The target was a PIN domain ribonuclease of the VapC toxin family, from Alphaproteobacteria. Its binding site was mostly helical, with a few loop residues, and mixed charged, polar and hydrophobic side chains.

Target sequence: MVVVDTSVLIDYFRAVDTKETALLDTFIDADVEVLIGDLVLMELLQGVRTEQQAQSVLQELSVYRTITIAGPDCAIQAAQHYRQLRGIGITPRKSIDTLIATRCILDEIPLLFSDRDFEPFVNHLGLVSAAIS

The binder was a 119-residue nanobody, which began as: QVQLVESGGGLVQAGGTLKLSCAASGSIGRIAIMAWYRQAPGKQRELVASIRSKRRIKYADSVKGRFTISKDNAENTLYLRMNSLKPEDTAVYYCKARILWDDDFYDYWGQGTQVTVSS

Co-folded model of the target and the binder:
Amino acid sequence: MVVVDTSVLIDYFRAVDTKETALLDTFIDADVEVLIGDLVLMELLQGVRTEQQAQSVLQELSVYRTITIAGPDCAIQAAQHYRQLRGIGITPRKSIDTLIATRCILDEIPLLFSDRDFEPFVNHLGLVSAAIS
Amino acid sequence: QVQLVESGGGLVQAGGTLKLSCAASGSIGRIAIMAWYRQAPGKQRELVASIRSKRRIKYADSVKGRFTISKDNAENTLYLRMNSLKPEDTAVYYCKARILWDDDFYDYWGQGTQVTVSS
């Protein structure tokens, strides 16, 4: 199974050809379970301009299971991950990214991402990139 | 501003072949994705096949190996060739186009064409 990050899904909806959107198609074709984080869904819906676009996104995503990213366990661990990265001179830019990465670490699920802000979590905290062979 | 017109539906015996067409016209911006959906009585509309580029074609599992999606870029026409039709393929088939306008995308739908497969 794989969690897909917001920027990959945005590119996918716009038919942008990237390594990550091609991998997403590969996972779908191979019947790999695609998981949509609730915070990822929130970011996607914030980014559309009309209710029609929001309904299109929801309808397209309705075939995938939605998972809860946040929660007390994830919040506590995300704060610890933030402090660990700061302790080595890396300041995560967005709390939502830290929560997404931490959920994937805790649940041992690979993340498909294109945003380089996730790389410190791969390099230092055990996040598994779905794009790594 | 964008109009999609489906054609080619009808009644066919099981094992038969049909070819659906969807002509796109109007103020066509950049077409990002074209797709066929279907809706059987009492069921939700489901994706049948989609095409976003020559190399990114997707099919529903239930139609793989039997259906072929293609697009004529010169005519802005989407096709669905349906071989080895089964009674379970009976549905209204809809054409969808996702069109990009600046930073936005909009989905346009055709009116649908009925496909009925008799046993």
């Amino acid at each position: 199974m794989v969690v897909v990050d917001t920027s990959v899904l945005i590119d996918y909806f716009r038919a942008v050809d990237t390594k990550e959107t091609a991998l997403l198609d590969t996972f779908i074709d191979a019947d790999v379970e695609v998981l949509i984080g609730d915070l990822v869904l929130m970011e996607l819906l914030q980014g559309v301009r009309t209710e029609q676009q929001a309904q299109s996104v929801l309808q397209e995503l309705s075939v995938y299971r939605t998972i809860t990213i946040a929660g007390p366990d994830c919040a506590i661990q995300a704060a610890q991950h933030y402090r660990q990265l700061r302790g080595i001179g890396i300041t995560p830019r967005k709390s939502i990214d830290t929560l997404i990465a931490t959920r994937c670490i805790l649940d041992e699920i690979p993340l498909l991402f294109s945003d380089r802000d996730f790389e410190p979590f791969v390099n230092h905290l055990g996040l598994v990139s779905a794009a790594i062979s | 501003q964008v109009q999609l017109v489906e054609s080619g539906g009808g009644l066919v015996q099981a094992g038969g072949t049909l070819k659906l067409s969807c002509a796109a016209s109007g103020s066509i911006g950049r077409i990002a994705i074209m797709a066929w959906y279907r809706q059987a009585p009492g069921k939700q509309r489901e994706l049948v096949a989609s095409i976003r580029s020559k190399r990114r074609i997707k099919y529903a599992d239930s139609v793989k190996g039997r259906f072929t999606i293609s697009k004529d870029n010169a005519e802005n026409t989407l096709y669905l060739r349906m071989n080895s039709l089964k009674p379970e393929d009976t549905a209204v088939y809809y054409c969808k186009a996702r069109i990009l306008w600046d930073d936005d995308f909009y989905d346009y739908w055709g009116q649908g064409t009925q496909v009925t497969v008799s046993s």

Every structure here was modeled, and every binding outcome was a prediction from those models rather than a measurement. Residues are numbered sequentially, without an antibody numbering scheme. Each mutant was made from the parent sequence, meaning the best design so far, and only improvements were carried forward.

The first mutant put arginine in place of Lys58, in the binder's CDR2 loop, and tryptophan in place of Phe105, in CDR3. The lysine had rested against target Ile28, and the phenylalanine's backbone had hydrogen-bonded to target Gln53. Predicted association was favored over the parent sequence, and both mutations were kept. Those contacts survived, while Trp105 added packing against target Gln53, Ser56 and Val57, and binder Lys96 gained a salt bridge to target Glu60. The larger ring plausibly covered more surface, though neither mutation was tested alone.

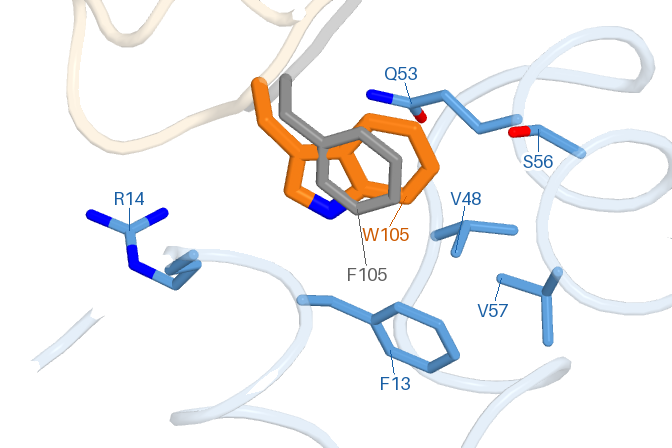
Tryptophan (new side chain, orange) in place of Phe105 (old side chain, gray), with target residues including Gln53, Ser56 and Val57 in blue. In every panel, a dashed line is a polar contact in that particular model; the text counts only contacts that most of the models share.

Next came phenylalanine in place of Arg98, a CDR3 residue that formed a salt bridge with target Glu60 and hydrogen bonds with target Ser56 and the Phe13 backbone. This variant was predicted to bind far less strongly. It could not be placed reliably on the target, probably because a phenyl ring offers neither positive charge nor hydrogen-bond donors.

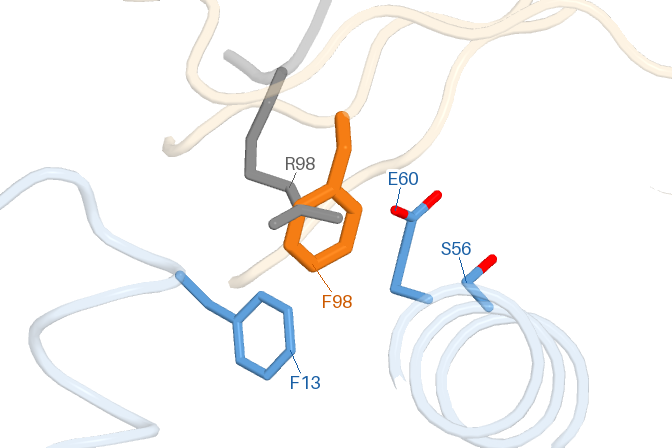
Phenylalanine in place of Arg98, with target Phe13, Ser56 and Glu60.

Isoleucine in place of Leu100 altered a CDR3 side chain lying against target Arg14. On this prediction, the mutation would make binding stronger, and it joined the parent sequence. Ile100 still met Arg14, and binder Trp105 now reached target Phe13. Branching closer to the backbone may have adjusted how the loop sat.

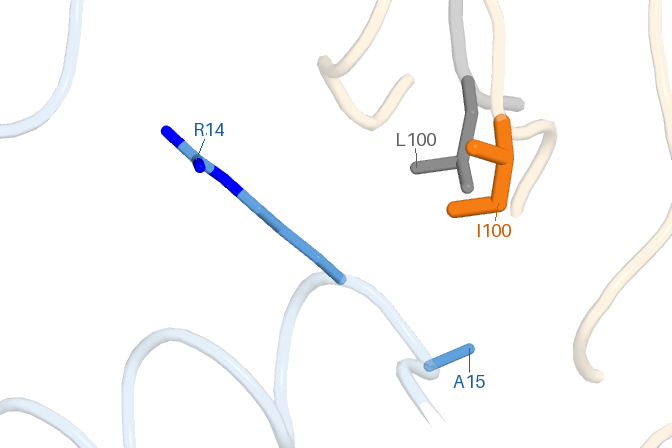
Isoleucine in place of Leu100, with target Arg14 and Ala15.

Histidine was then tried in place of Trp105, which touched target Phe13, Arg14, Gln53, Ser56 and Val57. The change sharply decreased predicted affinity and left no dependable model of the complex. A smaller, more polar ring presumably could not cover the same patch.

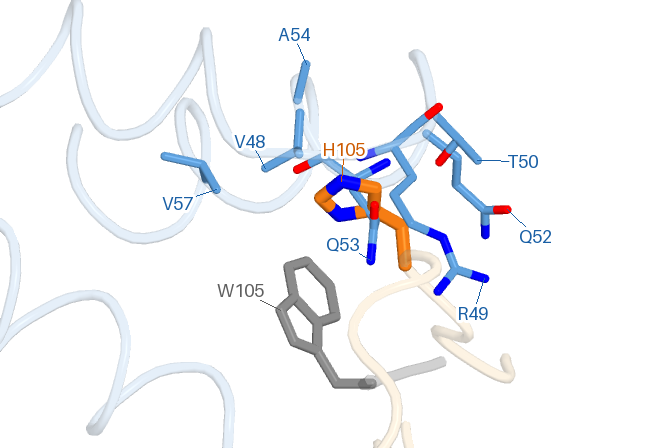
Histidine in place of Trp105, overlaid on the earlier design's pose, with target residues including Gln53 and Val57.

Another mutant had lysine in place of Arg98, whose target partners were Glu60 and the Phe13 backbone. Its modeled grip on the target loosened. Lysine kept both interactions and even packed against Phe13, so the contacts did not explain the loss. Arginine's broad, flat guanidinium group may have bridged these partners with better geometry.

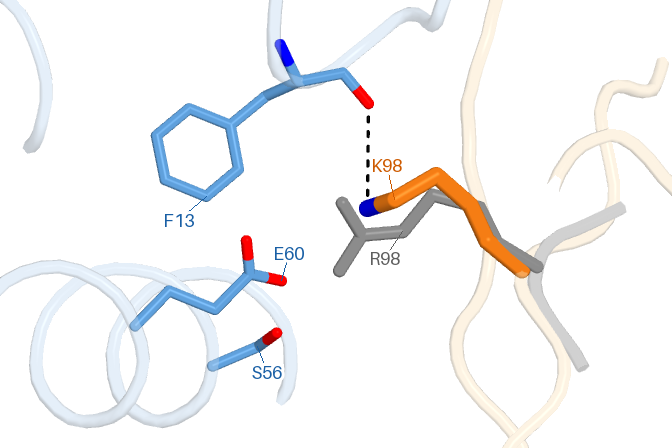
Lysine in place of Arg98, with target Phe13, Ser56 and Glu60.

Glycine in place of Arg58 came with phenylalanine in place of Tyr106, in CDR3. The arginine had leaned on target Ile28, while the tyrosine only grazed target Arg49. For this binder, computed association was disfavored relative to the parent sequence. Neither new residue held a lasting contact, and binder Trp105 lost target Phe13. Lost packing, glycine's flexibility or the missing hydroxyl could each have contributed.

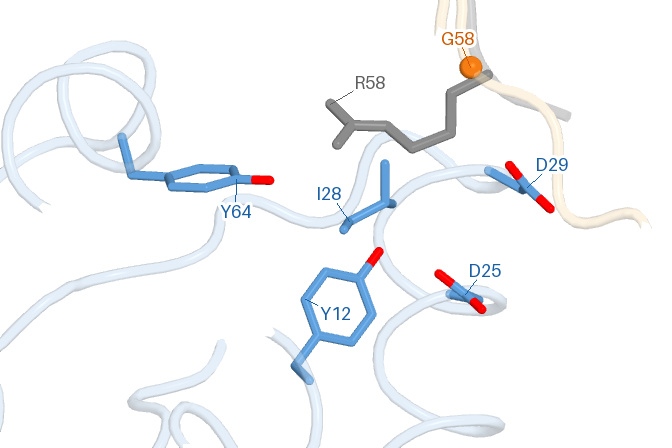
Glycine in place of Arg58, with target residues including Asp25, Ile28 and Asp29.

Serine in place of Arg30, in CDR1, was paired with arginine in place of Lys96, in CDR3. Arg30 had brushed target Arg14 and Ala15, and Lys96 had bridged to target Glu60. The variant was expected to bind about as strongly, so neither mutation was kept. Ser30 made no stable contact, Arg96 preserved the salt bridge, and binder Tyr37 met target Gln59. Apparently little of value had been disturbed.

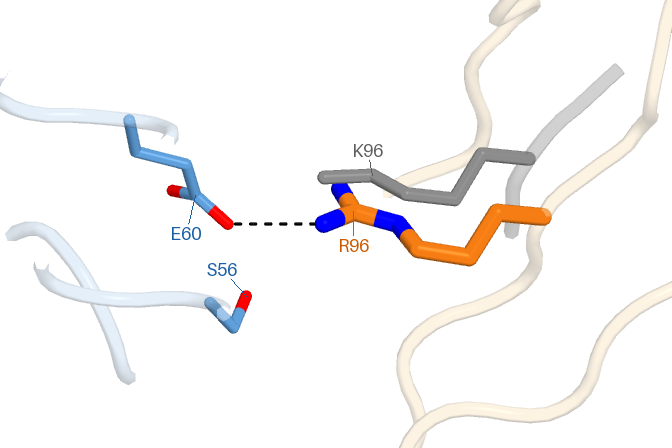
Arginine in place of Lys96, with target Ser56 and Glu60.

The next mutant carried asparagine in place of Arg52, in CDR2, and proline in place of Ile100. The old residues had packed against target Tyr12 and Arg14, respectively. On this prediction, the pair would make binding little different. Asn52 had no consistent partner, Pro100 only skimmed target Arg14 and Ala15, and binder Trp105 lost target Ser56. A new hydrogen bond from binder Arg30 to the target's Ala15 backbone may have partly compensated.

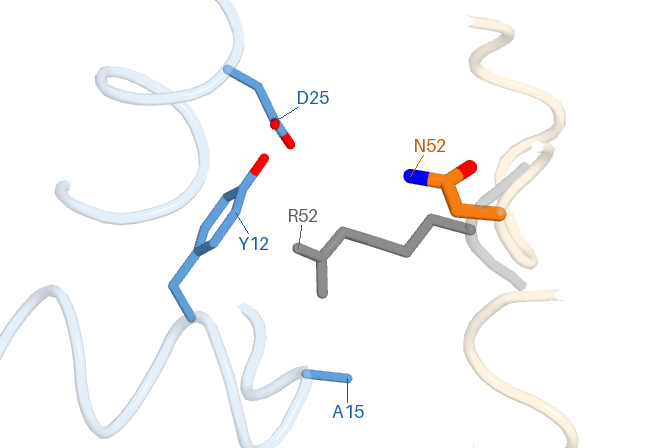
Asparagine in place of Arg52, with target Tyr12, Ala15 and Asp25.

Leucine in place of Arg98 revisited the residue linking target Glu60 and the Phe13 backbone. The change greatly decreased computed affinity, and no convincing bound arrangement emerged. Like phenylalanine, leucine is nonpolar, which suggested that hydrophobic bulk could not substitute for polar bonds here.

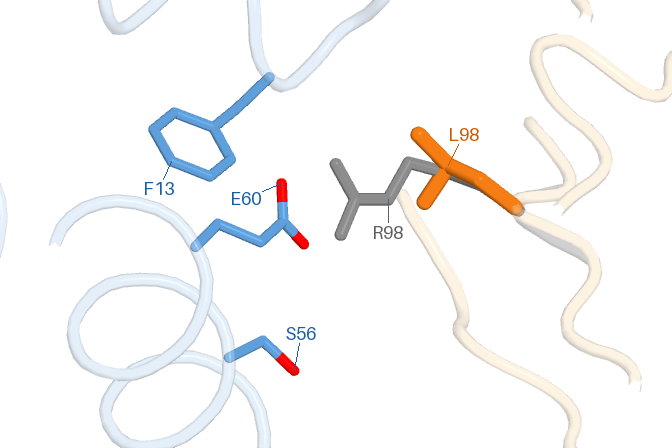
Leucine in place of Arg98, overlaid on the earlier design's pose, with target Phe13, Ser56 and Glu60.

Tyrosine went in place of Asp104, a CDR3 residue with a salt bridge to target Arg49 and a hydrogen bond to target Gln53. The predicted grip loosened. Tyr104 packed against target Val48 and Arg49 and hydrogen-bonded to Gly47 and Arg49, but the charge pairing was gone. Binder Lys96 also lost its bridge to Glu60, and Trp105 its packing against Gln53. The new contacts were seemingly worth less than those they displaced.

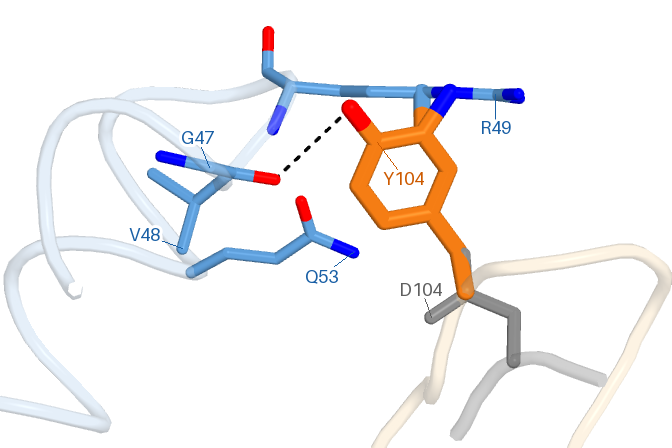
Tyrosine in place of Asp104, with target Gly47, Val48, Arg49 and Gln53.

In CDR1, valine in place of Ala32 enlarged a residue that just reached target Ala15. Predicted association was on par with the parent sequence, which stayed unchanged. Binder Val32 and Arg52 both settled against Ala15 while Trp105 lost target Phe13, possibly an even trade.

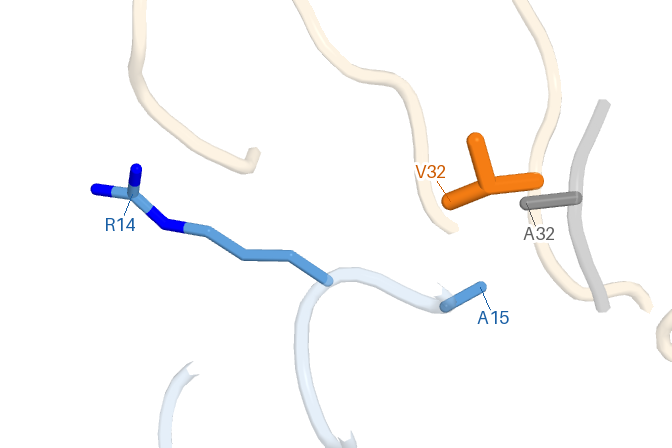
Valine in place of Ala32, with target Arg14 and Ala15.

Asparagine in place of Tyr106 changed a residue in glancing contact with target Arg49. According to the model, this variant probably bound less strongly. Asn106 lightly touched target Gln52 and Gln53. Target Glu60 switched its salt bridge from binder Lys96 to Arg52, and Trp105 lost target Phe13. Such scattered changes hinted that the ring had helped position CDR3.

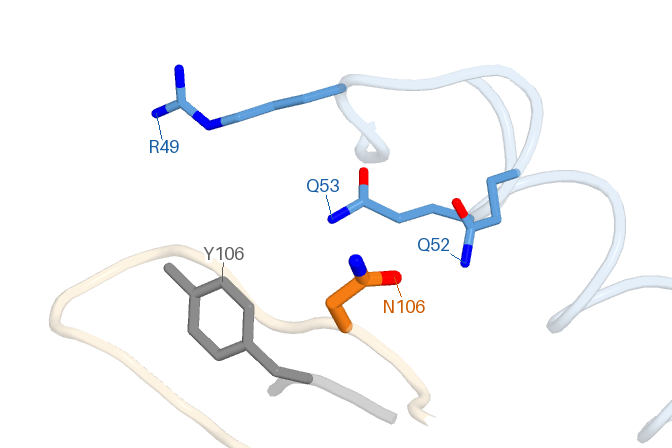
Asparagine in place of Tyr106, with target Arg49, Gln52 and Gln53.

Then came asparagine in place of Lys54, a CDR2 residue with no regular target partner. On this prediction, the mutation would make binding stronger, and it was carried forward. Asn54 formed a hydrogen bond with target Asp17, although binder Trp105 lost target Phe13. The short amide probably met Asp17 more readily than the long, mobile lysine had.

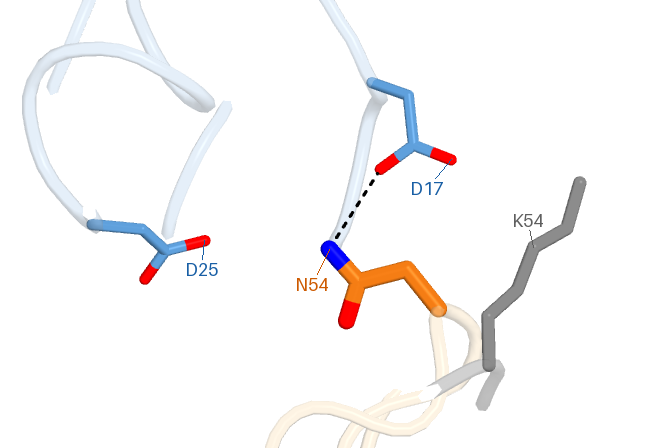
Asparagine in place of Lys54, with target Asp17 and Asp25.

Leucine in place of Ile100 was combined with phenylalanine in place of Asp104. The isoleucine had lain against target Arg14, and the aspartate had bonded to target Arg49 and Gln53. Together, the changes decreased predicted affinity. Leu100 still touched Arg14, but Phe104 offered Arg49 only packing, and binder Lys96 lost its bridge to target Glu60. Given the earlier results at both positions, either mutation could have been responsible.

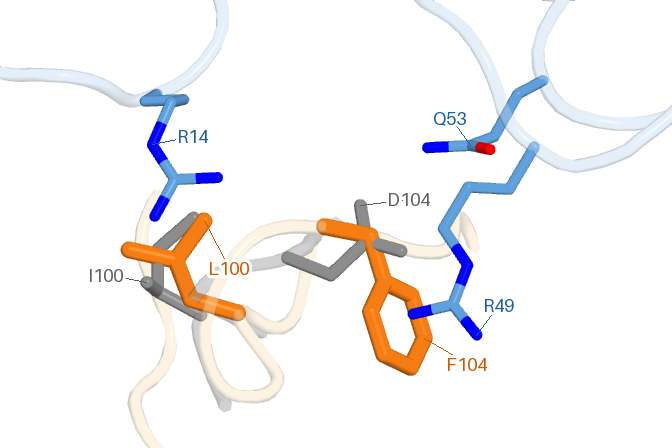
Phenylalanine in place of Asp104 and leucine in place of Ile100, with target Arg14, Arg49 and Gln53.

Isoleucine in place of Arg30 accompanied lysine in place of Arg98. In this parent sequence, Arg30 hydrogen-bonded to the target's Arg14 backbone, and Arg98 held Glu60 and the Phe13 backbone. The computed grip loosened greatly. Ile30 found no stable partner, Lys98 kept only the salt bridge, and binder Arg45 lost a backbone hydrogen bond to target Gln59. The missing hydrogen bonds may have compounded the cost seen with lysine alone.

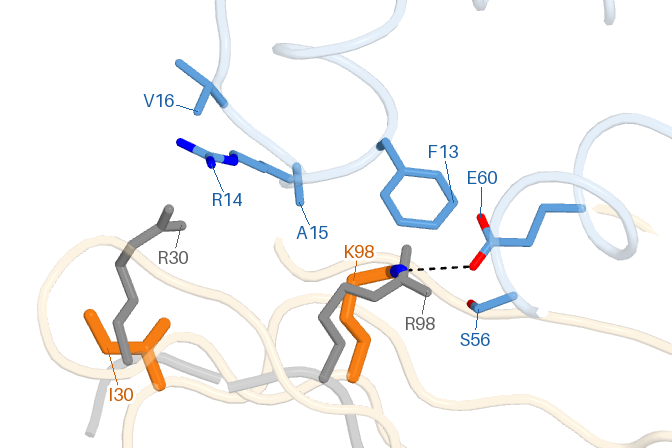
Lysine in place of Arg98 and isoleucine in place of Arg30, with target residues including Phe13, Arg14 and Glu60.

Another pairing put glutamate in place of Asn54, the partner of target Asp17, and lysine in place of Arg98, the partner of target Phe13 and Glu60. Predicted association was strongly disfavored relative to the parent sequence. Lys98 retained its partners, but Glu54 lost the hydrogen bond, and binder Arg56 lost its bridge to target Asp29. Repulsion between Glu54 and Asp17 plausibly added to the lysine penalty.

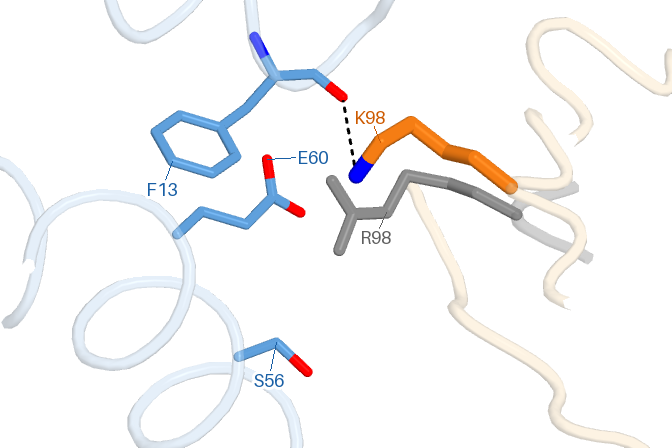
Lysine in place of Arg98, with target Phe13, Ser56 and Glu60.

Leucine in place of Arg58 was tested with valine in place of Ile100. Arg58 by now formed salt bridges with target Asp25 and Asp29 besides touching Ile28, while Ile100 rested on target Arg14. The variant was predicted to bind about as strongly and was not adopted. Leu58 made no persistent contact, Val100 stayed on Arg14, and binder Asp103 gained a backbone hydrogen bond to Arg14. The contacts did not fully explain why losing the salt bridges cost so little.

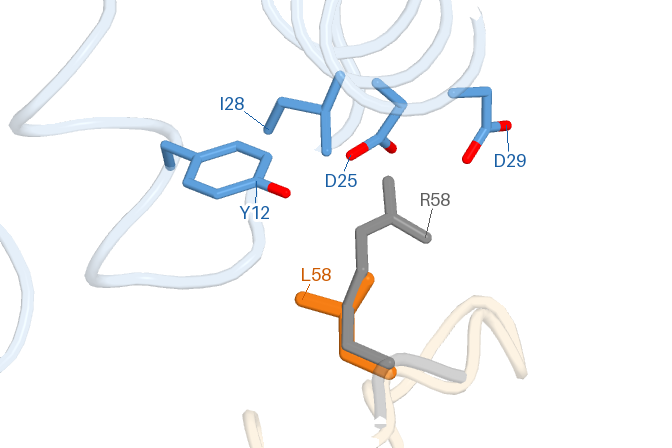
Leucine in place of Arg58, with target Tyr12, Asp25, Ile28 and Asp29.

Tyrosine in place of Arg56, in CDR2, came with alanine in place of Asp103, in CDR3. The arginine had bridged to target Asp25 and Asp29, while the aspartate only grazed target Arg14. The changes increased predicted affinity, and both were kept. Tyr56 lay against Asp25, and Ala103 remained peripheral. Binder Ile100 gained packing against target Ala15, as did Trp105 against target Phe13 and Arg14. This closer fit may have outweighed the lost salt bridges, though neither mutation could be credited separately.

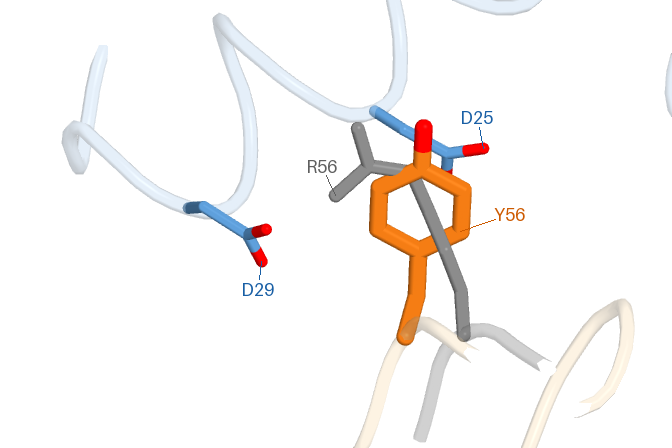
Tyrosine in place of Arg56, with target Asp25 and Asp29.

That mutant was the best design overall, with a confidently modeled interface and far better predicted binding than the starting nanobody. Its new residues were Asn54, Tyr56, Arg58, Ile100, Ala103 and Trp105.

Final sequence: QVQLVESGGGLVQAGGTLKLSCAASGSIGRIAIMAWYRQAPGKQRELVASIRSNRYIRYADSVKGRFTISKDNAENTLYLRMNSLKPEDTAVYYCKARIIWDADWYDYWGQGTQVTVSS

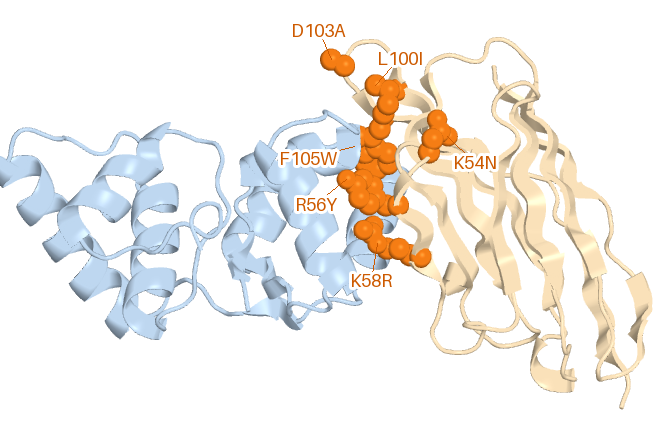
The final complex, with the target in pale blue, the binder in pale orange and side chains that differ from the start as orange spheres.

Against this target, the predictions favored a binder anchored by CDR3, with arginine at 98 facing target Glu60 and tryptophan at 105 spanning the patch around target Phe13, Gln53 and Val57. Nearby, they preferred isoleucine over leucine at 100 against target Arg14, aspartate at 104 opposite target Arg49, and tyrosine at 106. Either lysine or arginine appeared to serve at 96 as another partner for Glu60.

In CDR2, they favored a small neutral amide at 54, although its hydrogen bond to target Asp17 did not persist in the final model. Tyrosine at 56 and arginine at 58 suited the area around target Asp25, but each arrived with a second mutation. Binder positions 32 and 52 seemed more forgiving, and even 58 accepted leucine in one pairing.

The predictions argued against aromatic residues at 104, asparagine at 106 and, less certainly, glycine at 58 or an acid at 54. The clearest things to avoid were histidine at 105 and replacing Arg98, where even lysine, with the same charge, fell short.